A leucine on a helix of the target, the liver-like fatty acid-binding protein of Liolophura japonica, sits where two helices of a 92-residue minibinder come together around it. Every structure and verdict here reflects how a prediction model sees the interface, and none comes from an experiment.

Target sequence: MDKFVGKWEQTATENMENYLKATDVPESDIKKALELLGSGLHETIEISGNDVTITESGNTSSNQQVKKGTLGQEVDFTYHSGQTCKLLFSLEGGDLVETTKGKHTTRVVRKVDGNTMTHLLTAGNVTATRTFKKP

Starting binder: SEEEEDEEELEEAEKIAEAFMRALREARRNGNRDALRALLELLIQFKDLKDEFFERNPGGNNDDLATYFDDAFDYMFEEFFFALEDFLAANQ

That leucine is the target's L36. The binder's second helix lies along the target's helical region, while its third runs past L36 and on across strands and loops. Substitutions are always in the binder, and each variant is compared with the parent sequence, the best design up to that point.

The first variant, R33E with K47E and E79R, ranks worse. In the parent, R33 hydrogen-bonds to the backbone of target A22, K47 lies against target L36, and E79 hydrogen-bonds to target N63. Glutamate cannot donate arginine's hydrogen bond, but the model places this variant too uncertainly to tell which charge reversal matters.

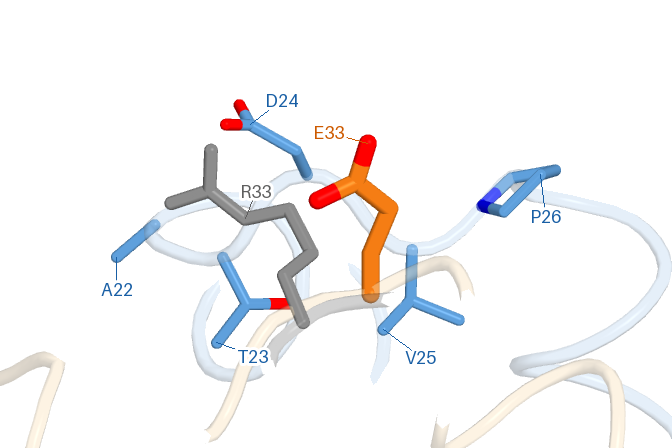
R33E near target A22 and T23, with the old side chain gray, the new one orange and target residues blue. The close-ups each come from a single predicted structure, whose polar contacts are dashed; the text goes by what most predictions agree on, which may be fewer bonds.

L40V, F77Y, E79L and L84I together are predicted to bind worse, with no reliable placement. Binder L40 had covered target V25, D29 and A33, F77 had met target L36, L37 and L41, and L84 had touched target L20. Valine and isoleucine branch near the backbone and may fit these spots poorly, while leucine at 79 cannot hydrogen-bond.

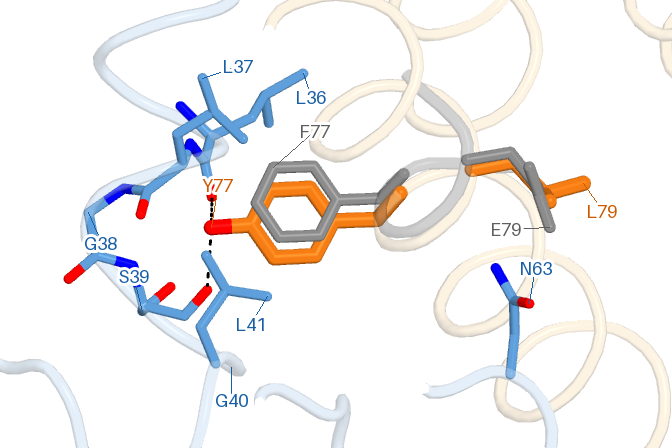
F77Y and E79L with target L36, L37, L41 and N63.

Pairing E79T with D86N gives a poorer predicted binder. The parent's D86 rests on target Y79 and hydrogen-bonds to target S81. Both new side chains can still form hydrogen bonds, so the old contacts do not readily explain why the pose becomes uncertain.

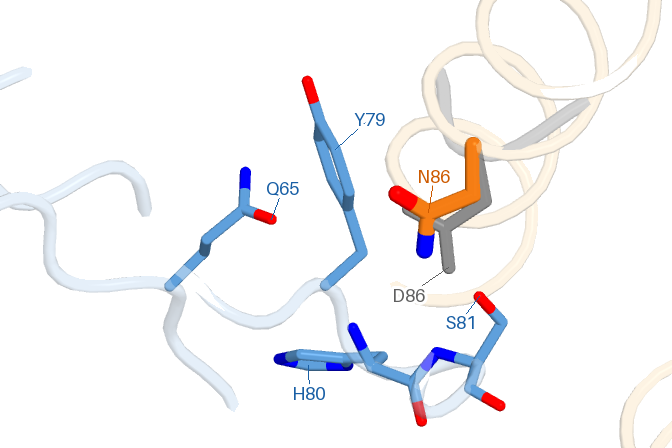
D86N near target Y79 and S81, with the variant overlaid on the earlier pose.

With D71R, F77T and F81I, the design is less likely to bind, by the model, and has no dependable pose. D71 only grazes target T60, whereas F77 covers the leucine patch and F81 lies against target L41 and R130. Losing both rings plausibly leaves that surface underfilled.

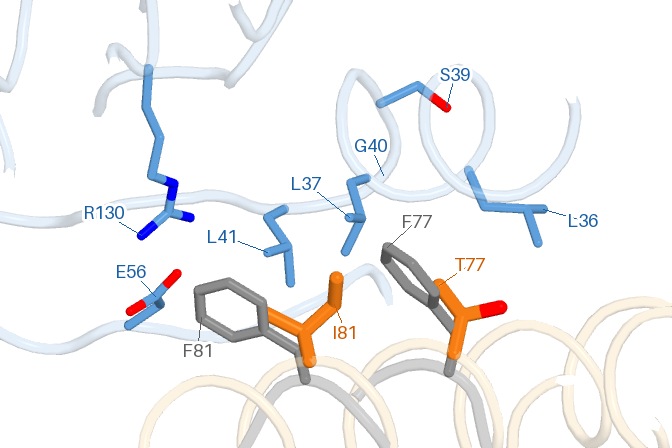
F81I and F77T with target L36, L37, L41 and R130.

F73L with F77L ranks about the same and is not kept. L73 lets go of target L36, but L77 still reaches target L36, L37 and L41, and binder F80 picks up target L37. Position 77 apparently needs hydrophobic bulk more than an aromatic ring.

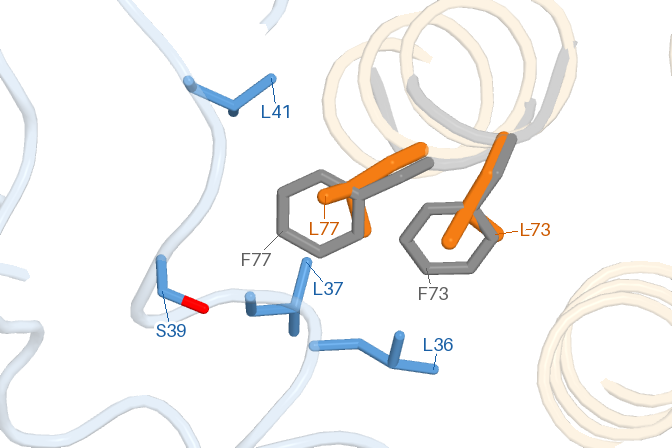
F77L and F73L by target L36, L37 and L41, with the old binder overlaid on the new pose.

The variant with L40P, D48E and F81E ranks worse, and its position is unresolved. Proline is likely to distort the second helix, and glutamate at 81 brings charge to target L41. D48E keeps the charge that paired with target K32, making it the mildest change chemically.

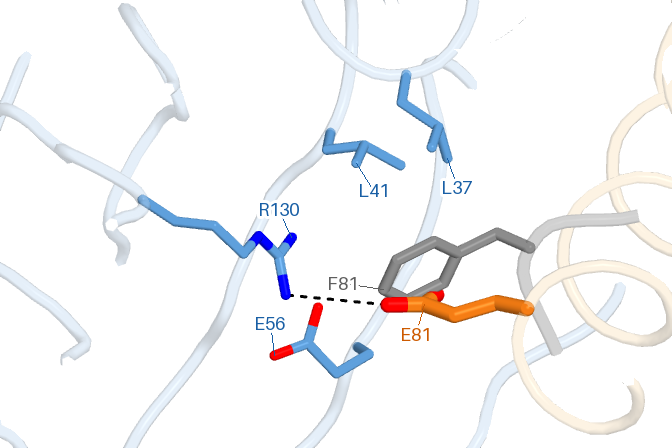
F81E with target L37, L41, E56 and R130.

R37L plus Q92S is predicted to bind worse. R37 had leaned on target V25, and the terminal Q92 on target A123. Both replacements are shorter, but such modest contacts hardly account for the loss of a trustworthy pose.

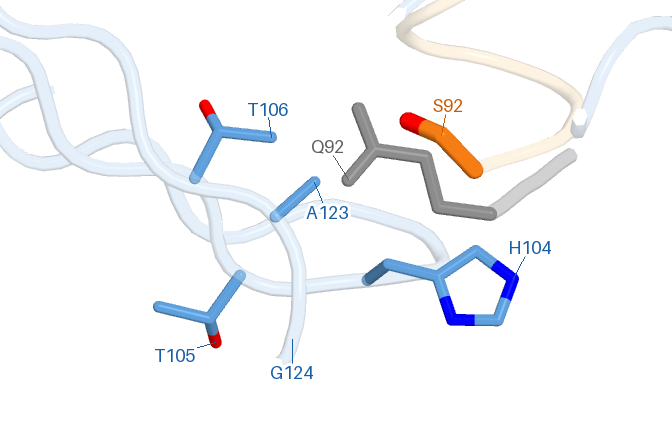
Q92S near target H104, A123 and G124.

Combining E41A and F77E also yields a poorer predicted binder, without a settled pose. Alanine removes a negative charge near target D29, which ought to help. The likelier problem is a carboxylate at 77, facing target leucines that offer it no polar partner.

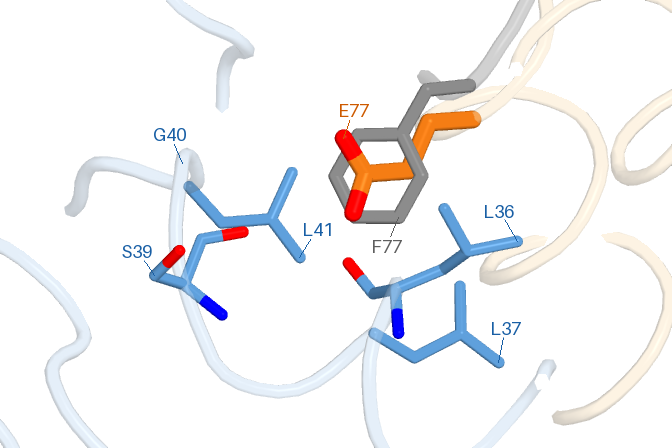
F77E with target L36, L37 and L41.

L36E and D86P make the design less likely to bind, by the model, which cannot place it firmly. The binder's own L36 had sat against target T23 and now carries a charge. Proline cannot make D86's side-chain hydrogen bonds to target S81 and probably strains the third helix.

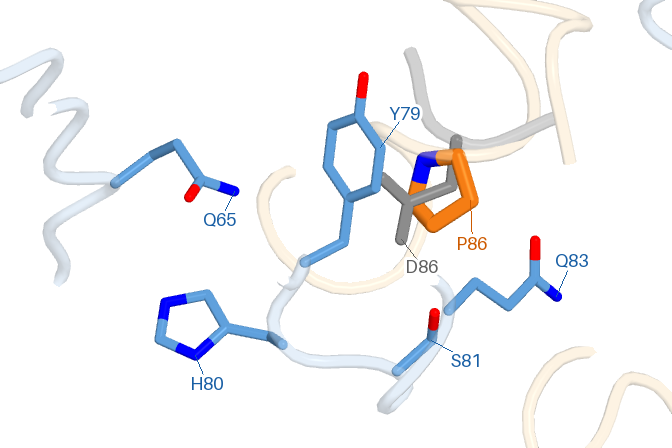
D86P near target Y79, H80 and S81.

F77Y, E78Q and N91L leave the ranking essentially unchanged, so the parent stays. Y77 keeps the leucine contacts and adds hydrogen bonds to the backbone of target L36, L37 and S39. Q78 gives up glutamate's hydrogen bonds to target G58, N59, T60 and N63, and position 91 remains peripheral. Gain and loss may cancel, and tyrosine alone seems unlikely to explain the second variant's decline.

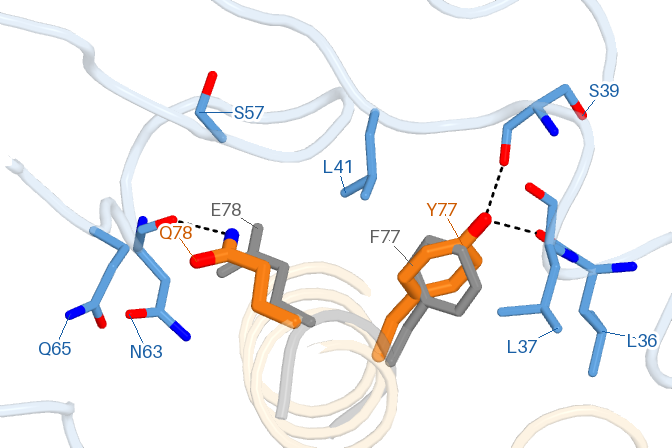
F77Y and E78Q near target L36, S39 and N63, with the old binder overlaid on the new pose.

R37Y with D86L ranks worse. Tyrosine replaces a flexible, charged side chain beside target V25, and leucine cannot hydrogen-bond to target S81. With no credible pose, the two effects cannot be separated.

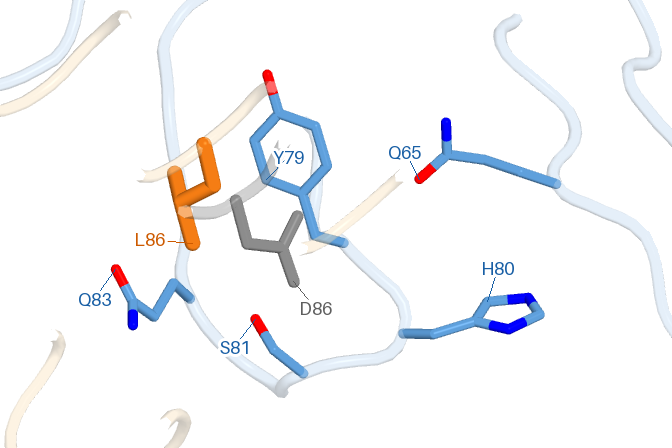
D86L near target Y79, S81 and Q83.

A variant carrying L40F and D71L is predicted to bind worse and is not placed with confidence. Since D71 makes so little contact, suspicion falls on the larger ring at 40, which may crowd target V25 and A33.

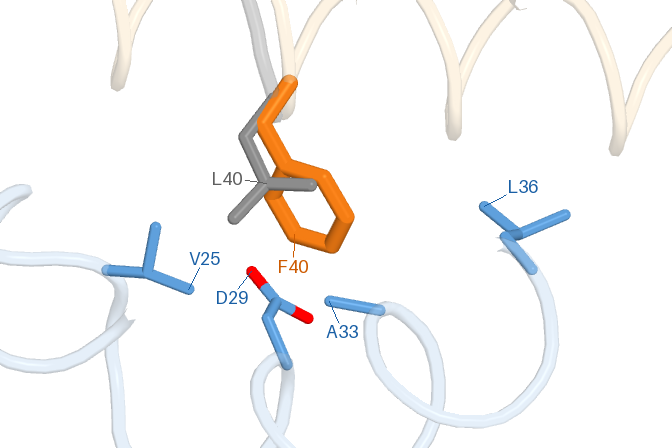
L40F with target V25, D29 and A33.

I44W, E79S, D86T and L88V rank level with the parent and are set aside. The pose shifts: W44 spans target K32, E35 and L36, and binder R37 forms a salt bridge with target D29, while binder R33 and L36 leave target T23. S79 still bonds to target N63, and V88 touches target Y19 and T23. T86 keeps target Y79 but loses S81, so those hydrogen bonds look dispensable here.

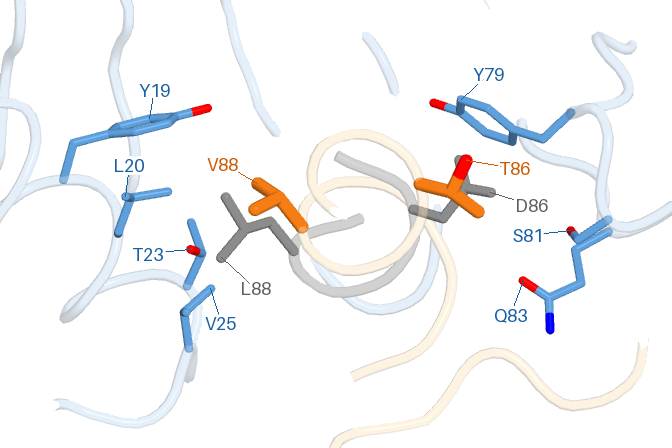
D86T and L88V with target Y19, T23, Y79 and S81.

Together, I44Y, F82L and A90L give a poorer predicted binder with an uncertain pose. I44 had touched target D29 and K32, and A90 made only glancing contact. F82 had sat among target E56, N63, Q64, Q65 and H80, a space leucine may be too small to fill.

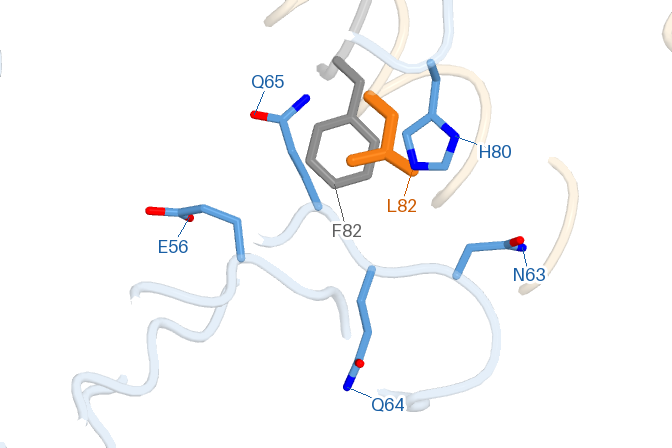
F82L among target E56, N63, Q65 and H80.

F82W with A90F ranks far better and becomes the parent sequence. W82 keeps the old ring's neighbors and adds a hydrogen bond to target E56, as its indole NH allows. F90 reaches target Y79, Q83, C85 and G102, a surface alanine left largely uncovered. Both changes make chemical sense, and neither can claim the gain alone.

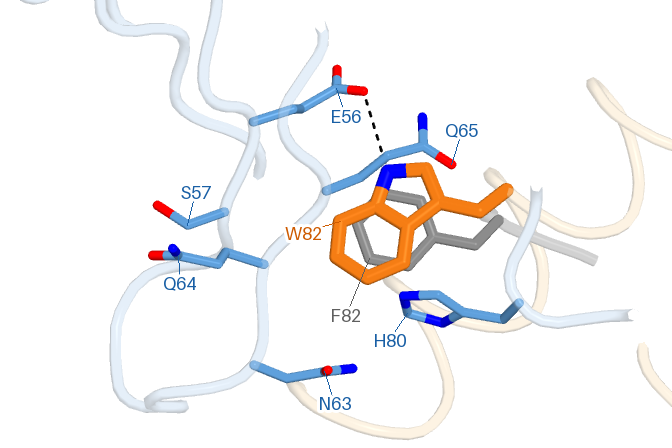
F82W among target E56, N63, Q65 and H80.

On this new parent, D71R, Y75D, E78L and A89V are predicted to bind better, and all are carried forward. R71 trades a hydrogen bond to target T60 for packing, and D75 swaps contact with target N63 for a hydrogen bond to target S61. L78 still lies against target S57, G58 and N63 but loses glutamate's hydrogen bonds, while V89 keeps backbone bonds to target K103 and H104. Perhaps the loop is better served with the acid at 75 and a nonpolar side chain at 78.

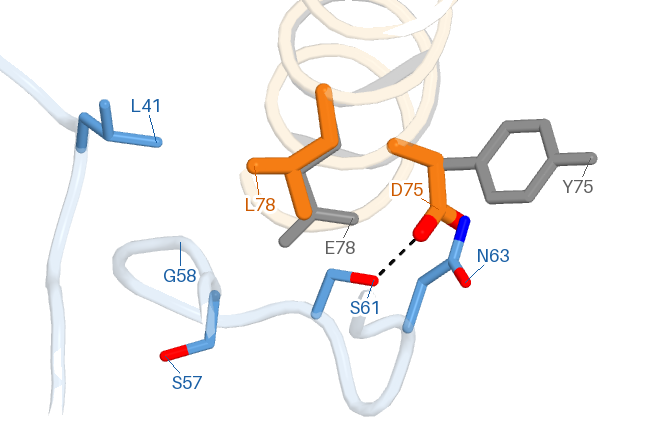
E78L and Y75D with target S57, G58, S61 and N63.

M21L, L84M and D86A make no clear difference to predicted binding and are not adopted. Position 21 stays off the interface. M84 settles against target Y19 and T23, which leucine only brushed, while A86 keeps target Y79 but loses hydrogen bonds to target S81 and Q83. These effects may offset each other.

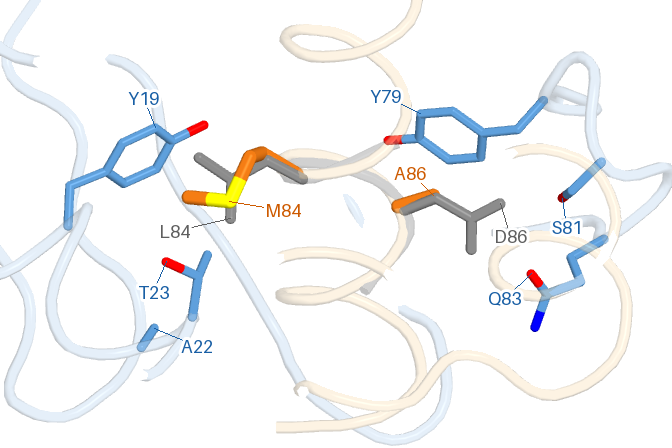
D86A and L84M with target Y19, T23, Y79 and S81.

The combination of L36V, D74Y, N91Y and Q92I ranks far worse, and the pose is no longer reliable. D74 had hydrogen-bonded to the backbone of target N59, T60 and S61, a snug arrangement that bulky tyrosine is unlikely to reproduce. Shortening binder L36 beside target T23, or altering the tail near target H104, could also contribute.

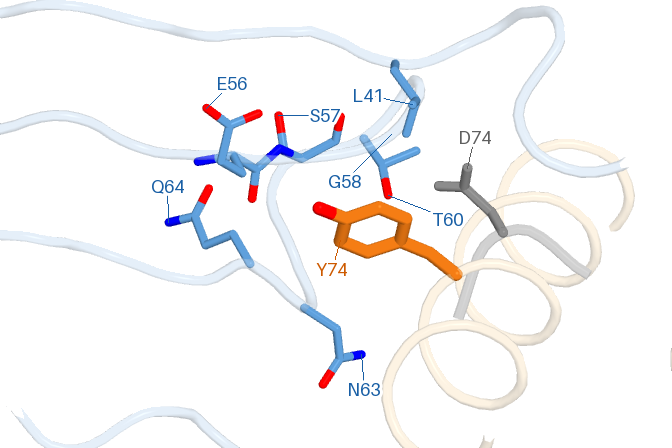
D74Y near target G58, T60 and N63.

With A27F, L84M and E85D, the design is more likely to bind, by the model, and all three are kept. F27 makes no lasting target contact, and M84 again meets target Y19 and T23. D85 loses a salt bridge to target K67 and a hydrogen bond to target Y79, but is clear of the like charge on target E98, though still near E56. Binder L88 also gains target A123 and V126. Relieved repulsion and fuller packing may help, but the contacts do not single out a cause.

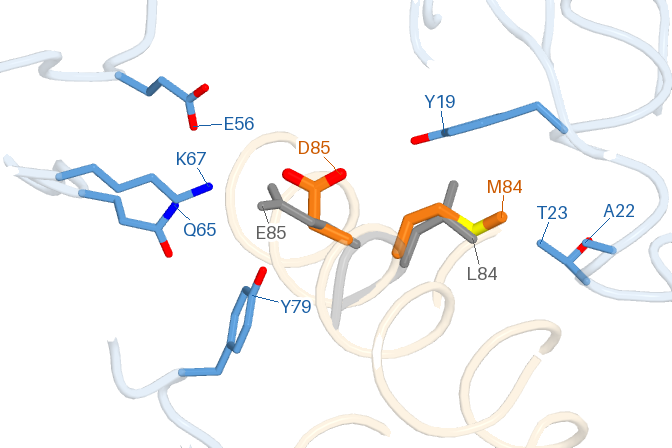
E85D and L84M with target Y19, T23, E56 and K67.

This variant is the best overall, ranking far above the start with a confidently predicted interface.

Final binder: SEEEEDEEELEEAEKIAEAFMRALREFRRNGNRDALRALLELLIQFKDLKDEFFERNPGGNNDDLATYFDRAFDDMFLEFFWAMDDFLVFNQ

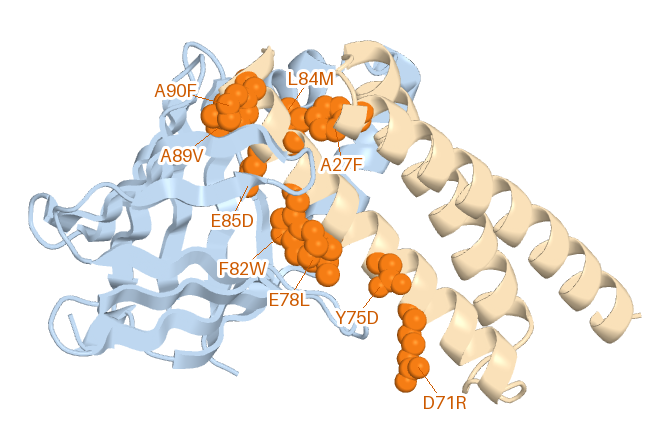
The final complex, with the target pale blue, the binder pale orange and side chains changed from the start as orange spheres.

The predictions favor a binder that covers the target's hydrophobic patches and supplies hydrogen bonds along its loops, though every lesson comes from grouped substitutions. Binder position 77 wants phenylalanine, leucine or tyrosine against target L36, L37 and L41, with F81 alongside. Leucine suits position 40, over target V25 and A33, and methionine fits at 84, by target Y19 and T23. The largest predicted gain pairs tryptophan at 82, bonded to target E56, with phenylalanine at 90, against target Y79 and C85. The target loop from G58 to N63 is well matched by aspartates at 74 and 75 and leucine at 78.

The same predictions argue against charge at 77 or 81, smaller side chains at 81 or 82, a bulky ring at 74 and proline within the helices. Every variant that replaces L40 ranks worse, as does every one that replaces R33 or R37, so these are safest left alone.